# Nanobody mutations against a Bacteroidota DUF4157 domain-containing protein

Target sequence: MEGIDFSILEHSFPARMAAYNLKARKVAIVFGNTIHLYGATTKEFLENTAWVKHELCHIRQYKQYGFWGFIARYLFESLRSGYYNNRFEVEARAAEHL

Starting nanobody (both chains numbered sequentially): EVQLQASGGGLVQPGGSLRLSCAASGIIFRYFHVSWYRQAPGKQREVVATINTDGIINYQDSVEGRFTISRDMAKNTVYLQMNSLKPEDTAVYFCNATFLSFISAEYWGQGTQVTVSS

Computed backbone of the complex, before any changes:
């Protein structure tokens, strides 16, 4: 976790739209180095260790491939292998336990 | 429409057992971290047990050894087997499903009452 610069934005409009479309009370979206929250506070997010580790892994992936480079690769992986076997999500799930 | 239907609560004597069920529609539990929470009167809601998408399980210290979380993928249902129940286990129990991805979302079920009383 240490050494990764990231920001948290509460009451995010993109996250609110995602919550509406997913019919979910709490949503987080990772864009670049920023974690967009709706329905959850920064405290709630930071207290959930697995959630933090999962999303920081995506921030590292954004840094590794660039913003659009990661998005493109993520979408390709989802089409090729599906969500669960998407290598970026496999990596993020593994990060939950580190 | 996402719905989590929690059931199986009731009144039992100390030392008794109950099995709670959480059946889902609109989502597939395979892709979710599923947790049981409980909220006793006048207390904050607390996590009791979790099972993640990879099958890794965690328990609150006070219930470890007495409660067992499990899932049935064919029925899209998560269970909480509660043994050796104590009065302090009295609470409303809720299931929670959390999708962790670069877009994360959380869903809650309705509560089911568990009462442990002599």
């Amino acid at each position: 976790m240490e050494g990764i610069d990231f920001s948290i934005l509460e009451h995010s409009f993109p996250a609110r739209m995602a919550a509406y479309n997913l019919k979910a009370r709490k949503v987080a979206i990772v864009f670049g180095n920023t974690i967009h929250l709706y329905g959850a506070t920064t405290k709630e997010f930071l207290e959930n260790t697995a959630w933090v580790k999962h999303e920081l892994c995506h921030i590292r992936q954004y840094k590794q491939y660039g913003f659009w480079g990661f998005i493109a690769r993520y979408l390709f992986e989802s089409l090729r292998s599906g969500y669960y076997n998407n290598r970026f999500e496999v990596e993020a799930r593994a990060a939950e336990h580190l | 429409e996402v719905q989590l239907q929690a059931s199986g609560g009731g009144l039992v004597q100390p030392g008794g057992s109950l099995r709670l069920s959480c059946a889902a529609s609109g989502i597939i539990f395979r892709y979710f971290h599923v947790s049981w929470y409980r909220q006793a009167p006048g207390k904050q809601r607390e996590v009791v047990a979790t099972i993640n998408t990879d099958g890794i399980i965690n328990y609150q210290d006070s219930v470890e050894g007495r409660f067992t979380i499990s899932r049935d993928m064919a029925k899209n249902t998560v269970y909480l087997q509660m043994n050796s129940l104590k009065p302090e286990d009295t609470a409303v129990y809720f299931c929670n499903a959390t999708f962790l991805s670069f877009i994360s979302a959380e869903y809650w079920g309705q509560g089911t009452q568990v009462t442990v009383s002599s």

All structures and binding effects described here were computed, and none was measured.

## H33N

The nanobody's CDR1 mutation H33N left predicted binding essentially unchanged. Asparagine hydrogen-bonded to target E96 just as histidine had, suggesting that either polar side chain could serve. The starting design remained the current lead.

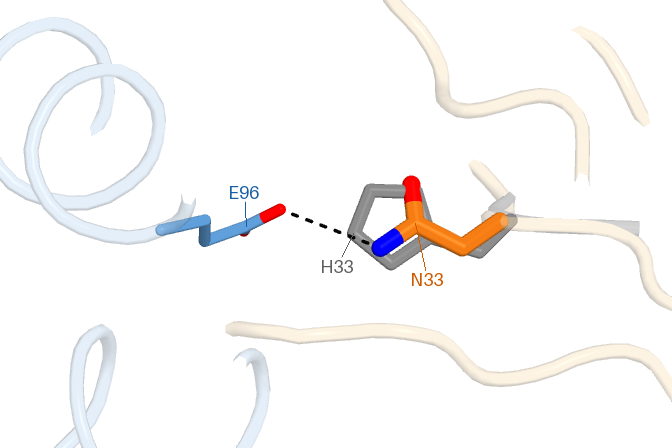
H33N beside target E96, with the old side chain in gray, the new one in orange and target residues in blue. In every panel, a dashed line is a polar contact in that particular model; the discussion ignores those that don't recur across predictions.

## Y31A and Y107H

Combining Y31A in CDR1 with Y107H in CDR3 was predicted to impair binding. Alanine still touched target Y83 but no longer reached Y84. Histidine stayed against target A24 but lacked the tyrosine's hydrogen bond to the L22 backbone. Either loss could have contributed, and the pair was dropped.

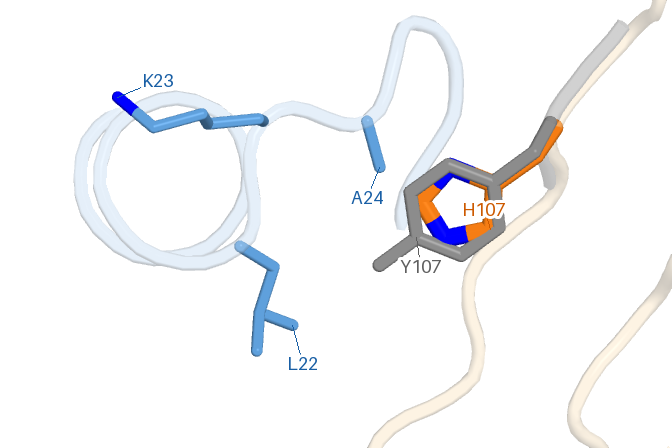
Y107H with target L22, K23 and A24.

## F99R, S101G and E106N

Computed binding went down with the CDR3 mutations F99R, S101G and E106N, so they were not kept. Arginine added a hydrogen bond to target Y83, but glycine gave up the serine's bonds to target Y74 and E89, and neutral asparagine could not maintain the salt bridge to target K26. Binder D54 also lost its links to target Y84 and R93.

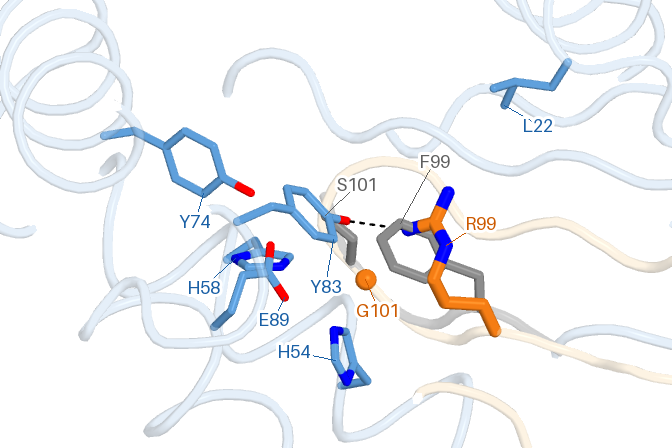
S101G and F99R among target H54, Y74, Y83 and E89.

## S101G and A105L

S101G with A105L, both in CDR3, was computed to be unfavorable and was discarded. Leucine packed against target L22 and A24, which alanine had only grazed. Glycine, however, retained just the backbone bond to target H54, and the binder's CDR2 lost contacts with target Y84 and R93. These losses may have outweighed the added packing.

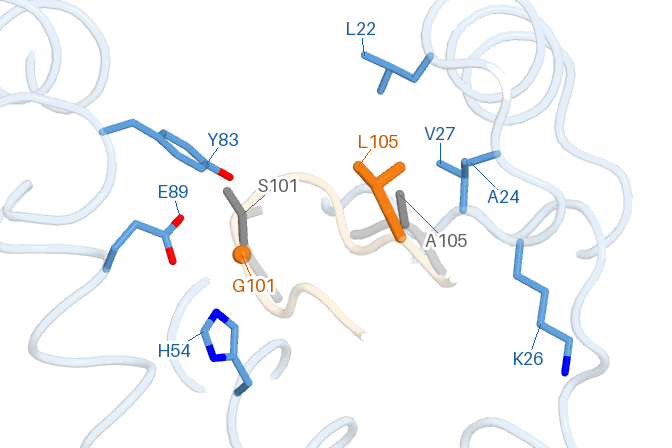
S101G and A105L with target L22, A24, H54 and E89.

## L100P

The CDR3 variant L100P was predicted to bind more tightly and became the current lead. Proline kept the backbone hydrogen bond to target Y83 but lost the leucine's contacts with W51 and H54. Neighboring binder S101 stopped bonding to target Y74 and E89, while binder S104 gained a bond to the target A28 backbone. The contacts do not readily explain the gain, although proline's rigid ring may have favored the loop's bound shape.

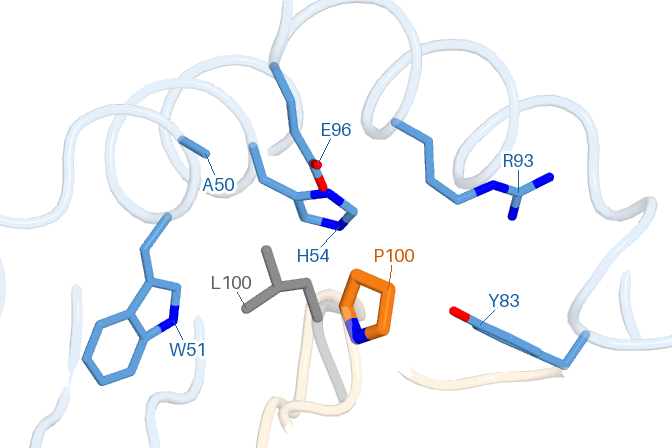
L100P with target W51, H54 and Y83.

## S101G and F102L

Predicted binding was stronger with S101G and F102L in CDR3, and both were carried forward. Leucine preserved the backbone bonds to target V30, H58 and E89, and extended the packing from H58 and Y74 to Y62 and F70. A branched aliphatic side chain may fit this aromatic pocket better than a flat ring. Because the serine's side-chain bonds had already gone, glycine probably cost little here, but the two effects were not separated.

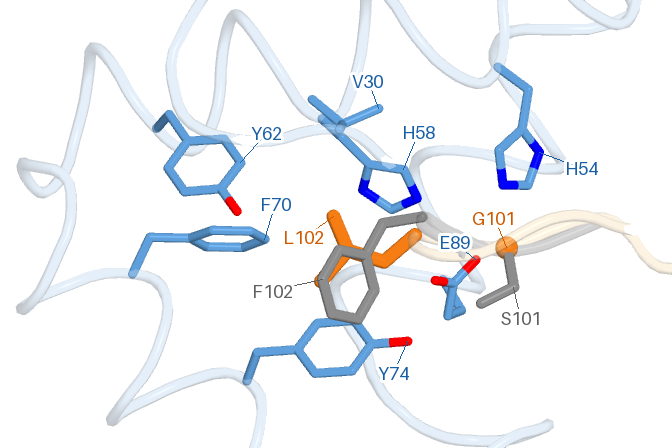
F102L and S101G with target H54, H58, Y62, F70 and Y74.

## F99R and E106L

The CDR3 pair F99R and E106L had no clear effect on computed binding and was not adopted. Arginine made only marginal contact with target Y83, where phenylalanine had packed. Leucine exchanged the salt bridge to target K26 for packing on W51 while keeping the backbone pairing, so gains and losses may have balanced.

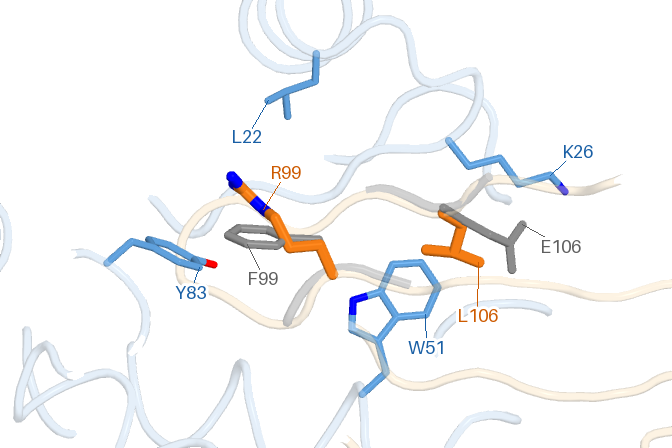
E106L and F99R with target L22, K26, W51 and Y83.

## G101Y, S104D, A105S and Y107N

G101Y, S104D, A105S and Y107N, all in CDR3, were predicted to impair binding severely and were rejected. The complex could not be modelled reliably, leaving the new contacts unknown. In the current lead, binder S104 hydrogen-bonded to target W51 and E55, so aspartate may have been repelled by E55. Tyrosine may also have crowded the glycine's place beside target H54.

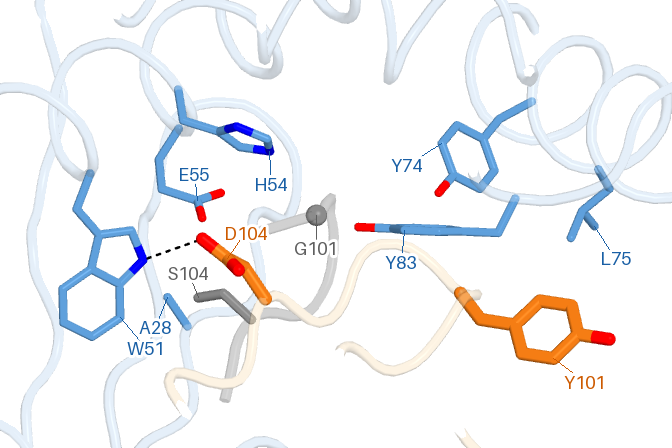
S104D and G101Y with target W51, H54, E55 and Y74.

## L102Y, S104R and E106Y

Computed binding fell sharply with L102Y, S104R and E106Y in CDR3, and the current lead stood. No dependable binding geometry emerged. Tyrosine may have been too large or polar for the pocket around target F70, and arginine too bulky for the serine's site by target W51 and E55. E106Y also removed the charge that had paired with target K26.

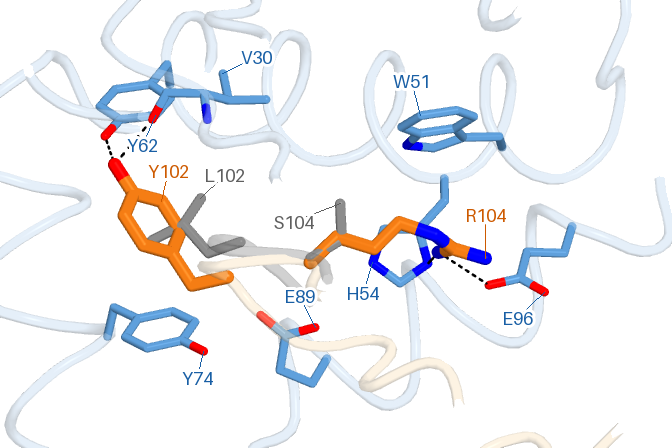
L102Y and S104R with target W51, Y62, Y74 and E89.

## R30N, F99Y, G101P and S104E

A variant carrying R30N in CDR1 and F99Y, G101P and S104E in CDR3 was predicted to bind far more weakly and was set aside. Its placement on the target was uncertain, so no cause could be assigned. Proline may have distorted the backbone that bonded to target H54, and glutamate may have brought a like charge too near target E55.

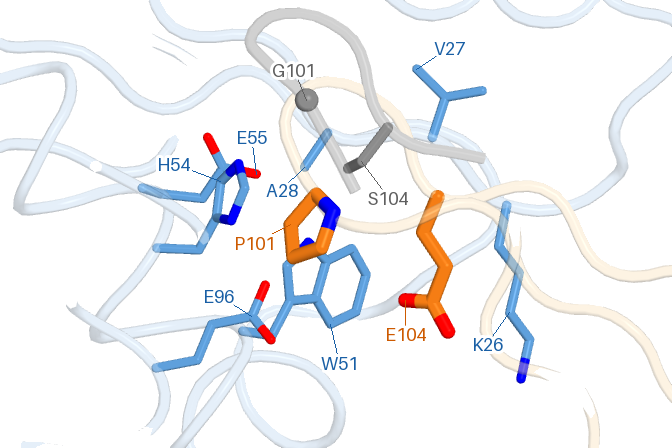
S104E and G101P with target A28, W51, H54 and E55.

## R30Y

R30Y in CDR1 was computed to be roughly neutral and was not retained. Tyrosine packed against target Y84, whereas arginine had made no persistent contact. The added aromatic contact apparently contributed little.

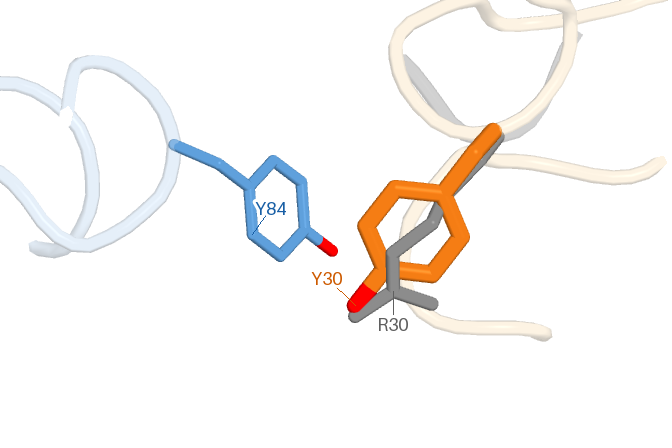
R30Y beside target Y84.

## T98I, A105L and E106L

The CDR3 mutations T98I, A105L and E106L were predicted to improve binding, giving a new current lead. Isoleucine packed on target N48 and W51, where threonine had made no lasting contact. L106 lost the salt bridge but lay against target K26, E44 and W51, while L105 only brushed the target. In the binder framework, Y37 and R45 both engaged target E47, although binder Y107 lost its hold on target L22 and A24. Nonpolar cover for the W51 ring plausibly helped, but no mutation was tested alone.

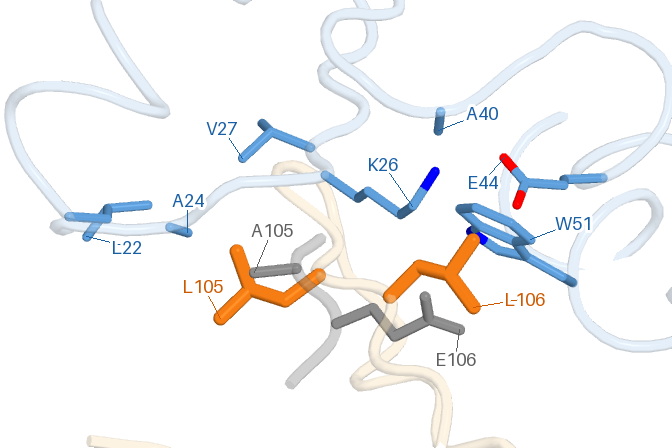
E106L and A105L with target A24, K26, E44 and W51.

## I57T and F99R

Predicted binding held about level with I57T in CDR2 and F99R in CDR3, and neither was kept. Position 57 stayed clear of the target, and arginine packed on target Y83 as phenylalanine had. Binder R45 lost its salt bridge to target E47, but was also relieved of a like-charge approach to target K43.

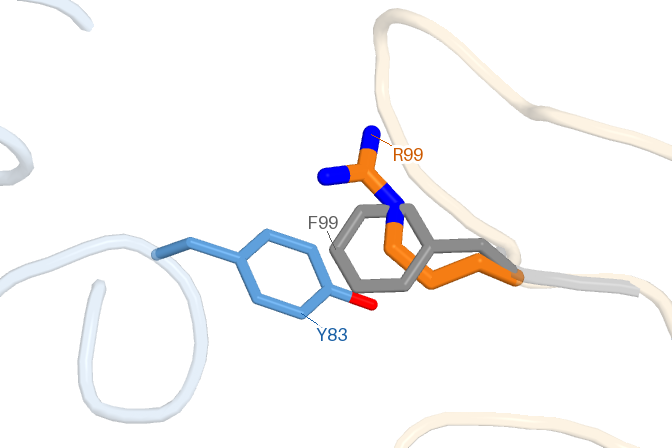
F99R beside target Y83.

## Y31V, L102M, L105F and L106D

Y31V in CDR1 with L102M, L105F and L106D in CDR3 was computed to be unfavorable, leaving the current lead in place. Valine still touched target Y84, methionine reproduced the leucine's pocket contacts, and phenylalanine added packing on target L22 and A24. Aspartate bonded to the target K26 backbone but lost E44 and W51, and the framework contacts with target E47 disappeared. Placing a short, charged side chain near that acidic surface may have been costly.

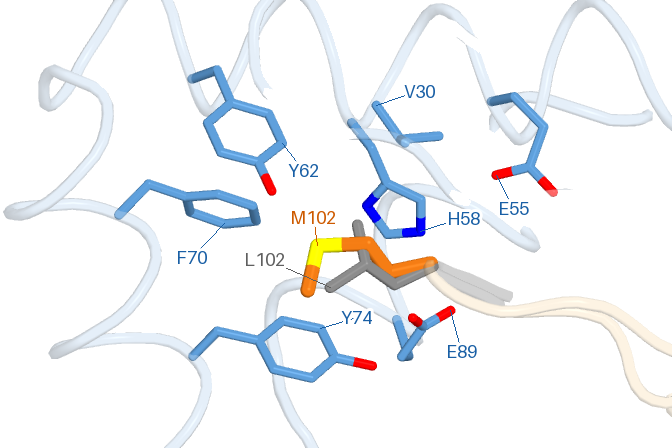
L102M among target H58, Y62, F70 and Y74.

## Y31S, F99Y, G101Q and S104T

Predicted binding was weaker with Y31S in CDR1 and F99Y, G101Q and S104T in CDR3, so this variant was dropped. Serine lost contact with target Y84, and Y99 only skimmed target Y83. Glutamine packed on target Y83 and E89 but lacked the glycine's backbone bond to H54. Threonine kept the hydrogen bond to target E55 but not the one to W51. Several small losses may have accumulated.

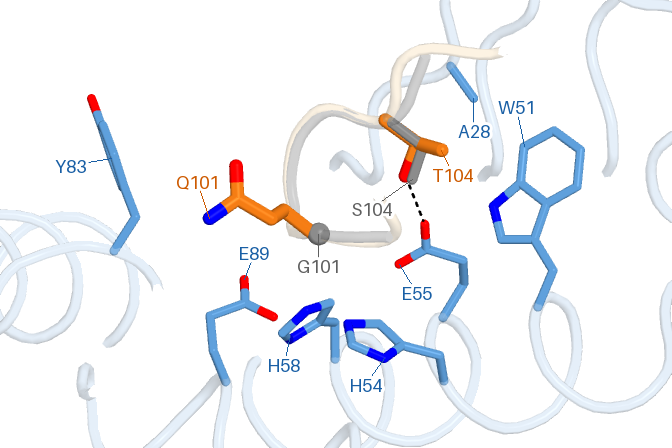
S104T and G101Q with target W51, H54, E55, Y83 and E89.

## H33R, N52S, D54E and N58D

Computed binding went up with H33R in CDR1 and N52S, D54E and N58D in CDR2, and all were kept. Arginine turned the hydrogen bond to target E96 into a salt bridge and packed on A50. E54 formed a salt bridge with target R93, a link the shorter aspartate had by then lost. Binder S52 and D58 made only glancing contacts, while binder T53 gained a hold on target Y84. Charge pairing probably helped, though individual contributions were not isolated.

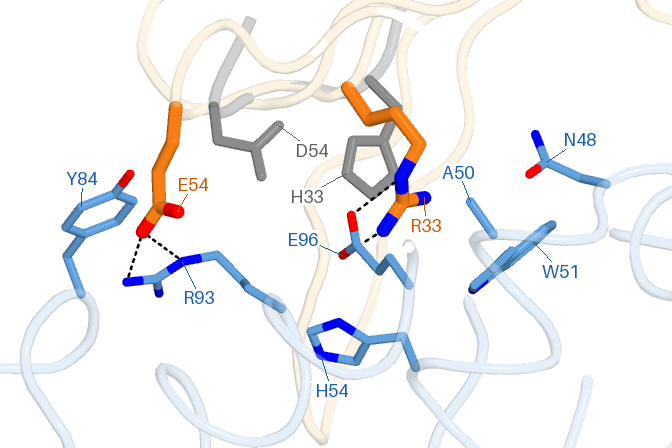
H33R and D54E with target A50, Y84, R93 and E96.

## The final design

This last variant was the best overall, with a confidently modelled interface and far stronger predicted binding than the starting nanobody. It carried H33R, N52S, D54E, N58D, T98I, L100P, S101G, F102L, A105L and E106L.

Final sequence: EVQLQASGGGLVQPGGSLRLSCAASGIIFRYFRVSWYRQAPGKQREVVATISTEGIIDYQDSVEGRFTISRDMAKNTVYLQMNSLKPEDTAVYFCNAIFPGLISLLYWGQGTQVTVSS

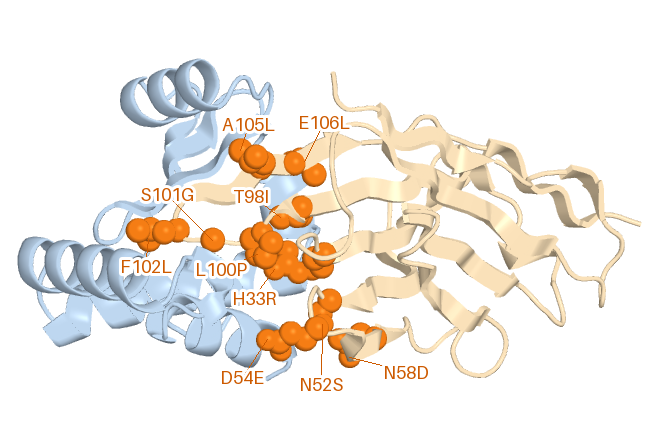
The whole final complex, with the target in pale blue, the binder in pale orange and side chains that differ from the start as orange spheres.

## What the predictions favor

The predictions favor a CDR3 whose backbone pairs with the target strand at K26, A28 and V30. On the binder, they favor proline at 100, glycine beside it at 101, and leucine at 102 in the pocket formed by target H58, Y62, F70 and Y74. Binder position 104 suits a small hydroxyl side chain that bonds to target W51 and E55, with nonpolar residues at 98 and 106 covering W51.

Outside CDR3, the favored arrangement has binder R33 facing target E96, binder E54 facing target R93, binder Y31 against target Y84, and the framework engaging target E47. Binder positions 30 and 57 appeared tolerant, as did arginine at 99.

The predictions argue most against charge at binder position 104, which featured in every severely impaired variant. They also discourage bulk at 101, tyrosine at 102, aspartate at 106 and shrinking Y31, although each of these was seen only alongside other mutations.